# Minibinder mutations at a charged site on a DUF4202 domain-containing protein

The site on this DUF4202 domain-containing protein posed a problem of mixed chemistry. Its helices and loops presented many arginines and lysines, interspersed with acidic, aromatic and aliphatic side chains. A binder had to complement those charges and cover nonpolar surface while paying for the water it displaced.

Target sequence: MNTPFQKASEWIDAENAQDPNIETDQNTSYPKELLYSDRMYKKLMQFEPEASEEVQIASKAQHICRWKVARESYPMDRVGYLKWREELKKFHAKTTAEILHRAEYNQTFIDRVSFLIEKKLLKKDSETQLLEDVICLVFLEYYLEPFVHKHDEEKLKNIIKKTWDKMSEKGHQEALKINYSEENLNLIKASLGL

Starting design, a 90-residue minibinder: SRERLREELNEIGRQLLRAVRRIGGLDDFDFFEDDDEELWEILQSFVAAGYTPEEIRRGLRRFVRLLRRAPDATMREIKEMLRRAVRAER

A model of the two together, with the target as the first chain:
């Protein structure tokens, strides 16, 4: 029996499985955005097992088809970067909405998922904040280590502080449970004055 | 022409971004917004110093070859590698 959730999940996964970019996790290669989607969903369910179906779908669809919107189509400056980021959010929301419509979700549900993917009312909406917490937790757990090797300590401290400042208190408590390397844990503590 | 120069520099910038993100491992997470701007400033500095687009393009090809051989390069090292590769075309 294929529920709307099962159909939407399978179709989101099928889209992300087409990602030509490959990332290795524990000696297994995956399409990059499929791996990201899986990490998001698993972290969400660990962090808030009672998450609404809307948040669950938003977590899976956060980066849906991201490789199709080329960064280099936008100016290299900060304004261009921010415009690219805004257009990505709209693109992810639109792509997801089309899938959800085909899965026969009602428009109220689809609109809520779009709201969450576009991060509307960040800091005021609890489910938007929940999704932001998960995004930050996934970064810290899976993407910090390669990032540490690319930047000097001053830049790293600024980025870690910005990431931390986006999170709720519950998010902070979960971030402290992540199994960091000793060096990365010390870097995080130094960045936060802990 | 000025329009043609602008178009060439934009194309070079697109190639640079692609190389740094795909080969150099610069990711597009919400937290990395200023690296692209810094790379663009480097390209603009060469134009201001009188480098032609063709000189910059040849330097970029050299930069890509160097970057592939240095997968662990930091962003500071990547920026310096770019500067050196373009300067070598003079």
């Amino acid at each position: 029996m294929n529920t709307p959730f099962q159909k939407a999940s399978e179709w989101i996964d099928a889209e992300n499985a087409q990602d030509p970019n490959i990332e290795t996790d524990q000696n297994t290669s995956y399409p990059k955005e499929l791996l990201y989607s899986d990490r998001m969903y698993k972290k969400l369910m660990q962090f808030e097992p009672e998450a609404s179906e809307e948040v669950q779908i938003a977590s899976k669809a956060q980066h849906i088809c991201r490789w199709k919107v080329a960064r280099e189509s936008y100016p290299m400056d900060r304004v261009g970067y921010l415009k690219w980021r805004e257009e990505l959010k709209k693109f992810h929301a639109k792509t997801t909405a089309e899938i959800l419509h085909r899965a026969e979700y009602n428009q109220t549900f689809i609109d809520r998922v779009s709201f969450l993917i576009e991060k509307k009312l960040l800091k005021k909406d609890s489910e938007t904040q929940l999704l932001e917490d998960v995004i930050c937790l996934v970064f810290l757990e899976y993407y910090l280590e390669p990032f540490v090797h690319k930047h000097d300590e001053e830049k790293l401290k600024n980025i870690i502080k910005k990431t931390w400042d986006k999170m709720s208190e519950k998010g902070h408590q979960e971030a402290l449970k992540i199994n960091y390397s000793e060096e990365n844990l010390n870097l995080i503590k130094a960045s936060l004055g802990l | 022409s000025r329009e043609r120069l602008r178009e060439e520099l934009n194309e070079i910038g697109r190639q640079l971004l692609r190389a740094v993100r795909r080969i150099g491992g610069l990711d597009d997470f919400d937290f990395f917004e200023d690296d692209d701007e810094e790379l663009w400033e480097i390209l603009q500095s060469f134009v201001a110093a009188g480098y032609t687009p063709e000189e910059i393009r040849r330097g970029l090809r050299r930069f890509v070859r160097l970057l592939r051989r240095a997968p662990d390069a930091t962003m500071r090292e990547i920026k310096e590698m770019l500067r050196r590769a373009v300067r070598a075309e003079r």

All structures and binding effects described here were computed, and none was tested experimentally. Each mutant was built from, and compared with, the best design so far, called the reference.

## 1. D36Y

Binder Asp36, in helix 2, lay against target Arg71 and formed a salt bridge with it. D36Y was flagged as probably much tighter than the starting design, and it became the reference.

Tyr36 packed on both Arg71 and Tyr81 of the target. An aromatic ring can lie along an arginine and reach a neighboring ring, which may have been worth more than the ion pair. The pose also shifted, bringing binder Arg6 and Asn10 onto the target's Pro75–Asp77 loop, so the benefit may not have been purely local.

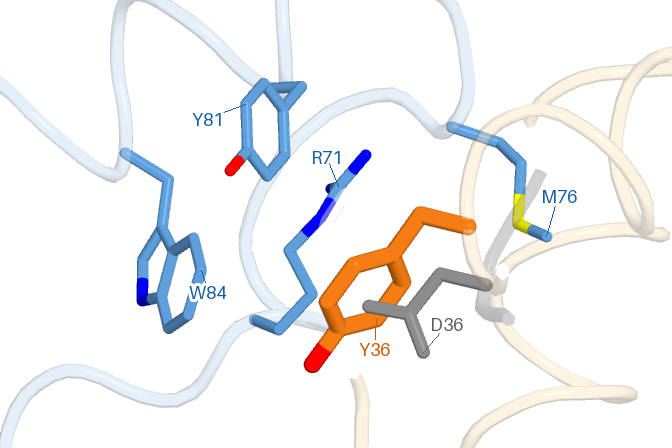
D36Y near target Arg71, Met76, Tyr81 and Trp84, with the old side chain in gray, the new one in orange and target residues in blue. These views use one predicted model apiece and draw its polar contacts as dashes; only those that persist from model to model count as bonds in the text.

## 2. F32D

Binder Phe32, in the loop before helix 2, rested on target Phe147, His151, Lys155 and Ile159. With F32D, predicted binding got worse, and the reference was retained.

Asp32 formed a salt bridge with Lys155 but lost the ring's packing, and binder Asp30 lost its salt bridge to target Lys150. A charge pair was apparently poor compensation for uncovering a largely nonpolar patch.

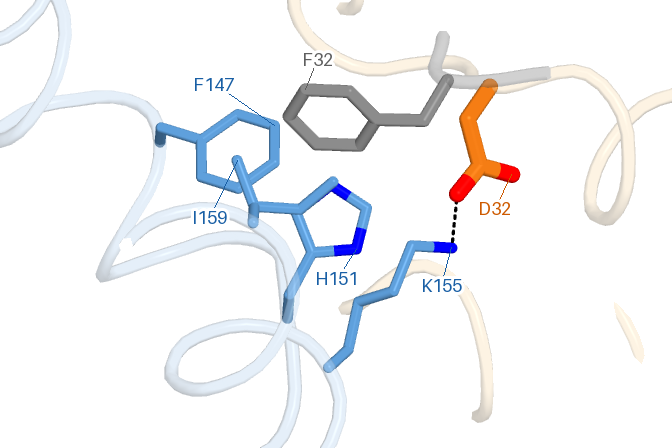
F32D with target Phe147, His151, Lys155 and Ile159.

## 3. R76E

Binder Arg76, in helix 4, formed a salt bridge with Asp152 in a target loop. Relative to the reference, R76E greatly weakened the predicted association and was dropped.

The mutant could not be placed on the target with confidence, so its contacts were unknown. Loss of the positive partner for Asp152 was a plausible cause, perhaps compounded by repulsion between two carboxylates.

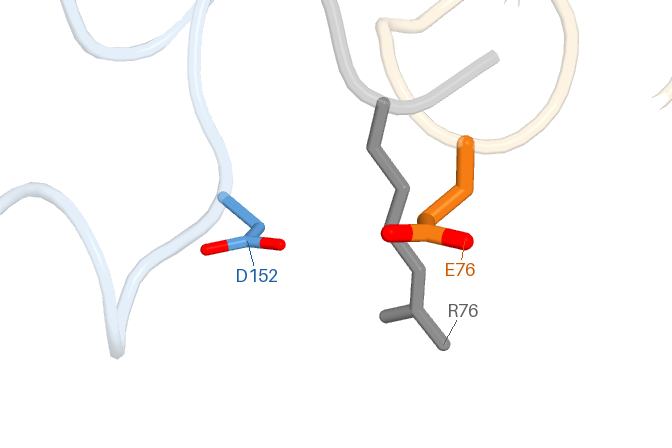
R76E laid onto the earlier design's pose, beside target Asp152.

## 4. R76M

R76M replaced the same binder arginine, the partner of target Asp152, with a long, uncharged side chain. The computed binding call was a large loss, and Arg76 stayed.

Again, no reliable binding mode emerged. Since methionine brought no negative charge, repulsion alone could not explain both results, and the missing cation was the likelier common factor.

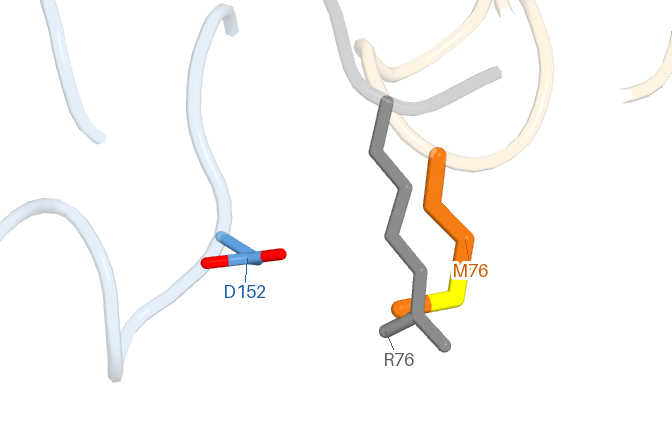
R76M superimposed on the earlier design's pose, with target Asp152.

## 5. D28G

Binder Asp28, in the loop after helix 1, packed against target Trp84. D28G was flagged as probably much looser than the reference and was not kept.

Gly28 made no lasting contact with the target. Nearby, binder Asp30 let go of target Lys150 and His151 and paired with Arg66 instead. Aspartate may have helped set the shape of this loop, which a flexible glycine would do poorly.

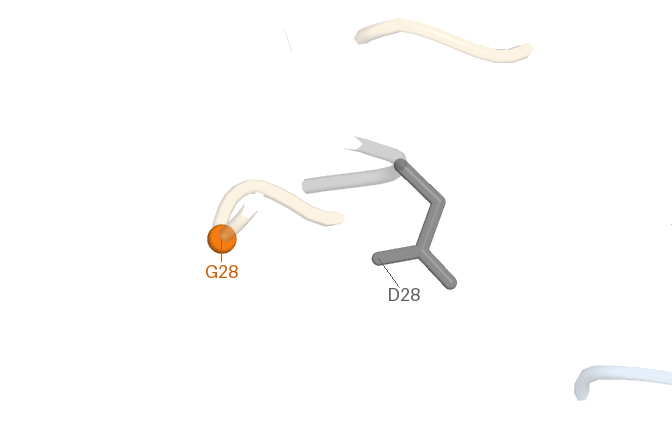
D28G, with the old binder laid onto the new pose and no target residue close enough to be drawn.

## 6. D28W

D28W put a large aromatic side chain where binder Asp28 had touched target Trp84. Modeled binding got worse, leaving the reference unchanged.

Trp28 still packed on Trp84, but binder Phe29 moved from target Phe147 to Phe139, and binder Asp30 no longer lay against target Lys150. Together with the glycine mutant, this suggested that touching Trp84 was insufficient and that aspartate's size or polarity suited the loop.

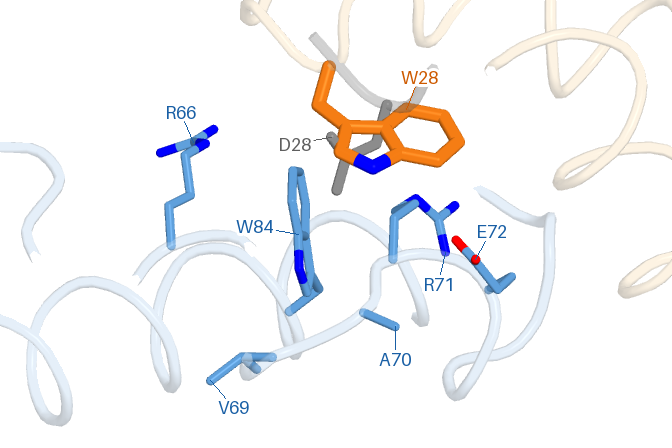
D28W among target Arg66, Val69, Ala70, Arg71, Glu72 and Trp84.

## 7. R76G

R76G removed the binder side chain that paired with target Asp152. It weakened the predicted association relative to the reference and was discarded.

Gly76 had no persistent target contact. The pose shifted, and binder Arg6 and Asn10 lost their hold on the target's Pro75–Asp77 loop. This again fitted a role for the positive charge, although the contacts did not explain why glycine cost less than methionine.

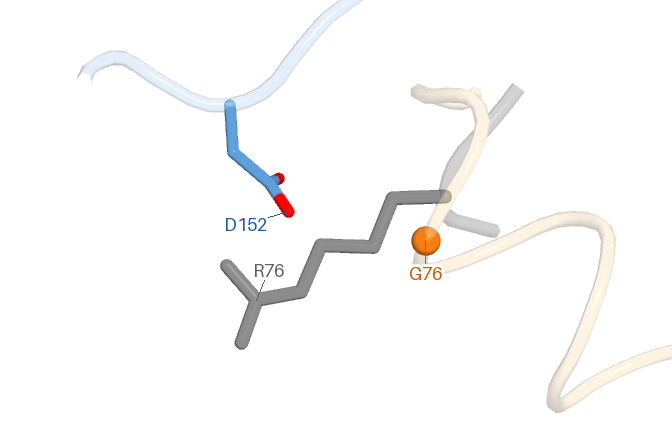
R76G opposite target Asp152.

## 8. R21P

Binder Arg21, in helix 1, formed a salt bridge with target Glu72. The predicted binding call for R21P was a loss, so arginine was retained.

Pro21 did not engage the target, the pose moved, and binder Asp27 and Asp28 lost their respective contacts with target Lys32 and Trp84. Proline both removed a charge and lacked the backbone NH that a helix needs, and either could have been responsible.

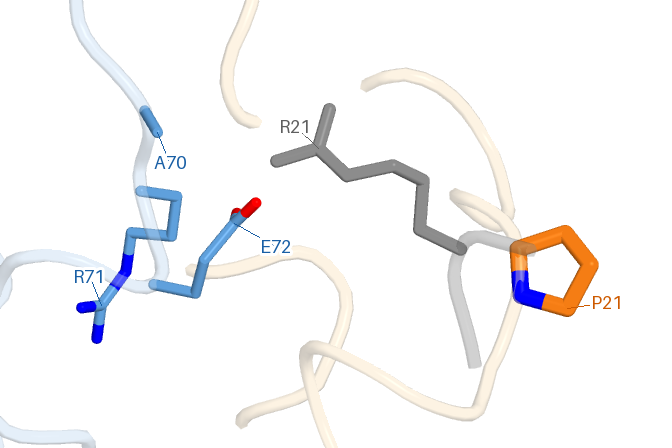
R21P near target Ala70, Arg71 and Glu72.

## 9. R6Y

Binder Arg6, early in helix 1, packed on target Asp77 and formed a salt bridge with it. R6Y was flagged as probably tighter, and this mutant became the reference.

Tyr6 preserved the packing and hydrogen-bonded to Asp77, so a neutral donor apparently sufficed, perhaps helped by a less flexible side chain. Elsewhere, binder Phe29 left target Tyr143 and Phe147 for Arg66, Trp84 and Leu88, which could also have contributed.

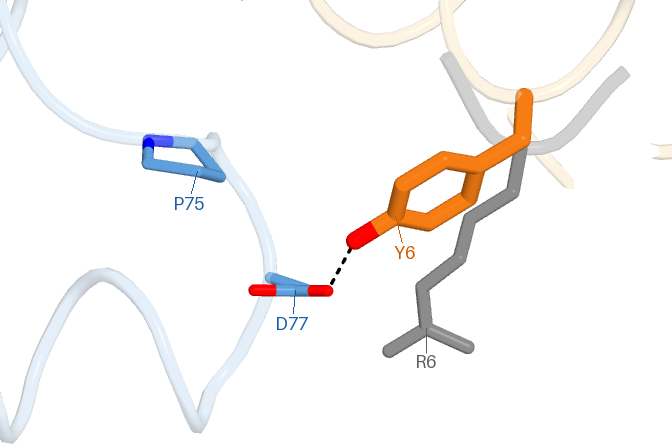
R6Y beside target Pro75 and Asp77.

## 10. N10L

Binder Asn10, one helical turn further along, touched target Pro75 and hydrogen-bonded to the backbone of Met76. With N10L, predicted binding got much worse, and the mutation was dropped.

Modeling gave no trustworthy pose. Leucine is close to asparagine in size but cannot hydrogen-bond through its side chain, so it probably left the target's backbone without a polar partner.

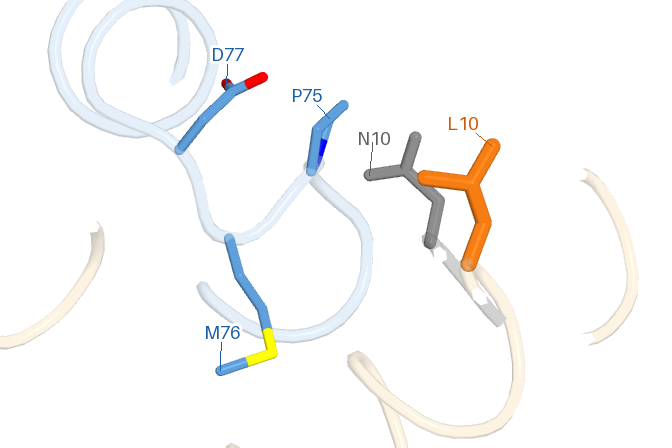
N10L with target Pro75, Met76 and Asp77.

## 11. L26F/R76K

Binder Leu26, in the loop after helix 1, packed on target Lys150, while binder Arg76 now only grazed target Asp152. Relative to the reference, L26F/R76K strengthened the predicted association, and both mutations were carried forward.

Phe26 stayed on Lys150, Lys76 was similarly marginal at Asp152, and binder Gly25 gained a backbone hydrogen bond to Lys150. A ring may have offered the target lysine a broader surface, while Lys76 conserved the positive charge. Neither mutation was tested alone, so the credit could not be divided.

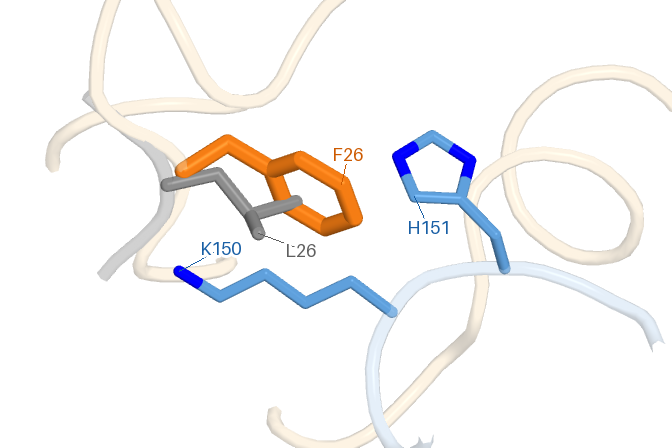
L26F with target Lys150 and His151.

## 12. D27N/D30M

In the same binder loop, Asp27 formed a salt bridge with target Lys32. Binder Asp30 packed and paired with target Lys150, and its backbone hydrogen-bonded to His151. The computed call for D27N/D30M was a loss in binding, and neither mutation was kept.

Asn27 scarcely reached Lys32. Met30 retained the backbone bond and packed on target Pro146, Phe147 and Lys150. The added nonpolar contact seemingly failed to repay the two salt bridges, though the cost of each mutation was unresolved.

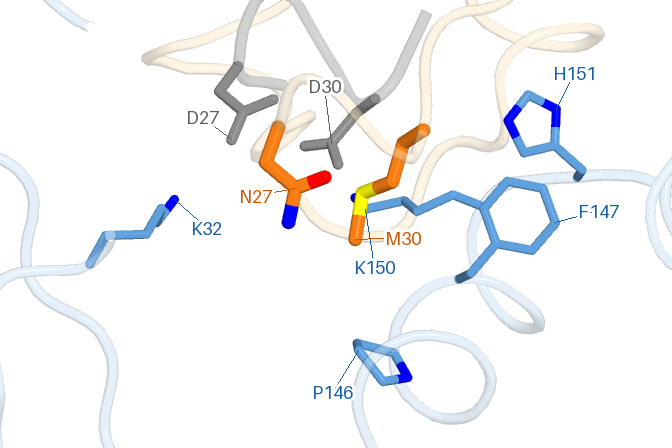
D27N/D30M with target Lys32, Pro146, Phe147, Lys150 and His151.

## 13. D34E

Binder Asp34, in helix 2, formed a salt bridge with target Lys155. D34E was flagged as probably indistinguishable from the reference in binding, so aspartate stayed.

Glu34 packed against Lys155 without the salt bridge. Because the negative charge remained nearby, the exact geometry may have mattered little.

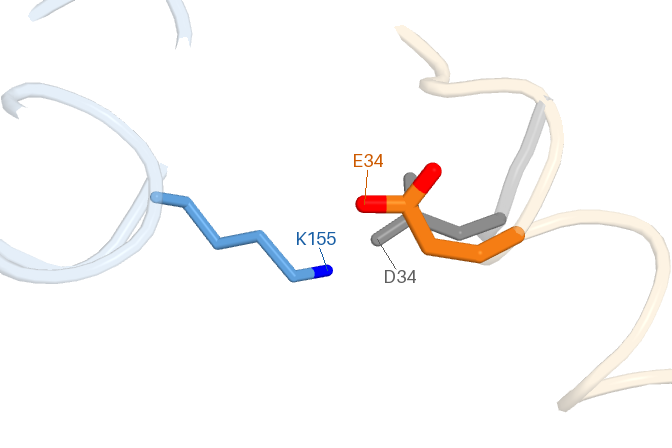
D34E next to target Lys155.

## 14. L17Y

Binder Leu17, in helix 1, rested on target Met76. With L17Y, expected binding got worse, and the reference stood.

Tyr17 reached target Arg71 and Glu72 as well as Met76, but the pose shifted. Binder Asn10 came off target Pro75, and binder Arg21 lost its salt bridge to Glu72. The larger ring probably made its contacts by displacing helix 1.

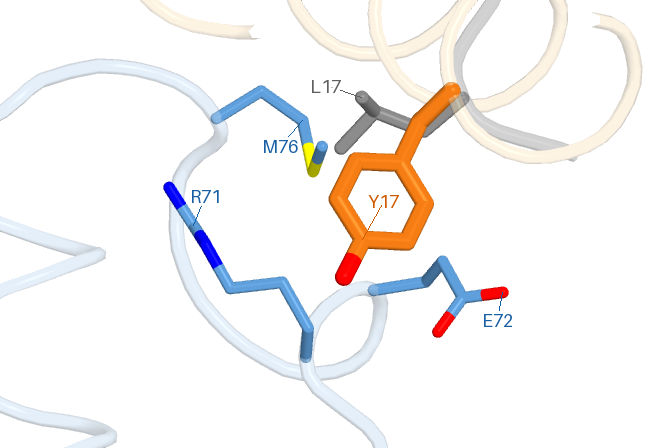
L17Y with target Arg71, Glu72 and Met76.

## 15. G24A

Binder Gly24, at the end of helix 1, had no stable contact with the target. Relative to the reference, G24A strengthened the predicted association and was adopted.

Ala24 made no consistent contact either, although binder Thr74 gained packing on target His151. The contacts offered little explanation, but alanine favors a helix more than glycine does and may have steadied the entry into the binding loop.

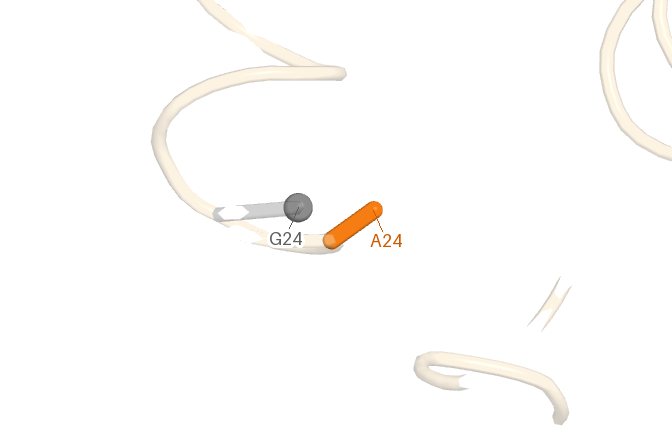
G24A, with no target residue near enough to be shown.

## The best design and what the predictions favored

The best design was R6Y/G24A/L26F/D36Y/R76K, predicted to bind far better than the starting design, with a confidently modeled interface.

Final sequence: SRERLYEELNEIGRQLLRAVRRIAGFDDFDFFEDDYEELWEILQSFVAAGYTPEEIRRGLRRFVRLLRRAPDATMKEIKEMLRRAVRAER

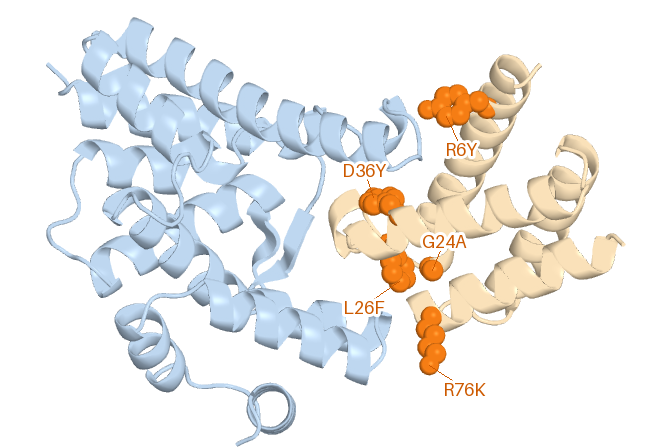
The whole final complex, with the target in pale blue, the binder in pale orange and side chains that differ from the start as orange spheres.

The predictions favored aromatic binder residues at position 36, against target Arg71 and Tyr81, and at position 32, over target Phe147 and Ile159. The target's Pro75–Asp77 loop was best served by hydrogen bonding from binder Tyr6 and Asn10 and by compact packing from Leu17. Helix 1 also did better with Arg21 than proline, and with Ala24 than glycine.

In the binder's loop, the models preferred Asp28 beside target Trp84 and, tested as a pair, Asp27 and Asp30 opposite target Lys32 and Lys150. Either acidic residue served at binder position 34. Position 76 appeared to need a cation facing target Asp152, with lysine supported only in combination with Phe26.

The predictions argued against removing that cation, replacing the polar side chain at position 10 with a nonpolar one, or shrinking residue 28 to glycine. They also disfavored trading the ring at 32 for a charge and adding bulk at 17 or 28, where new contacts came at the expense of existing ones.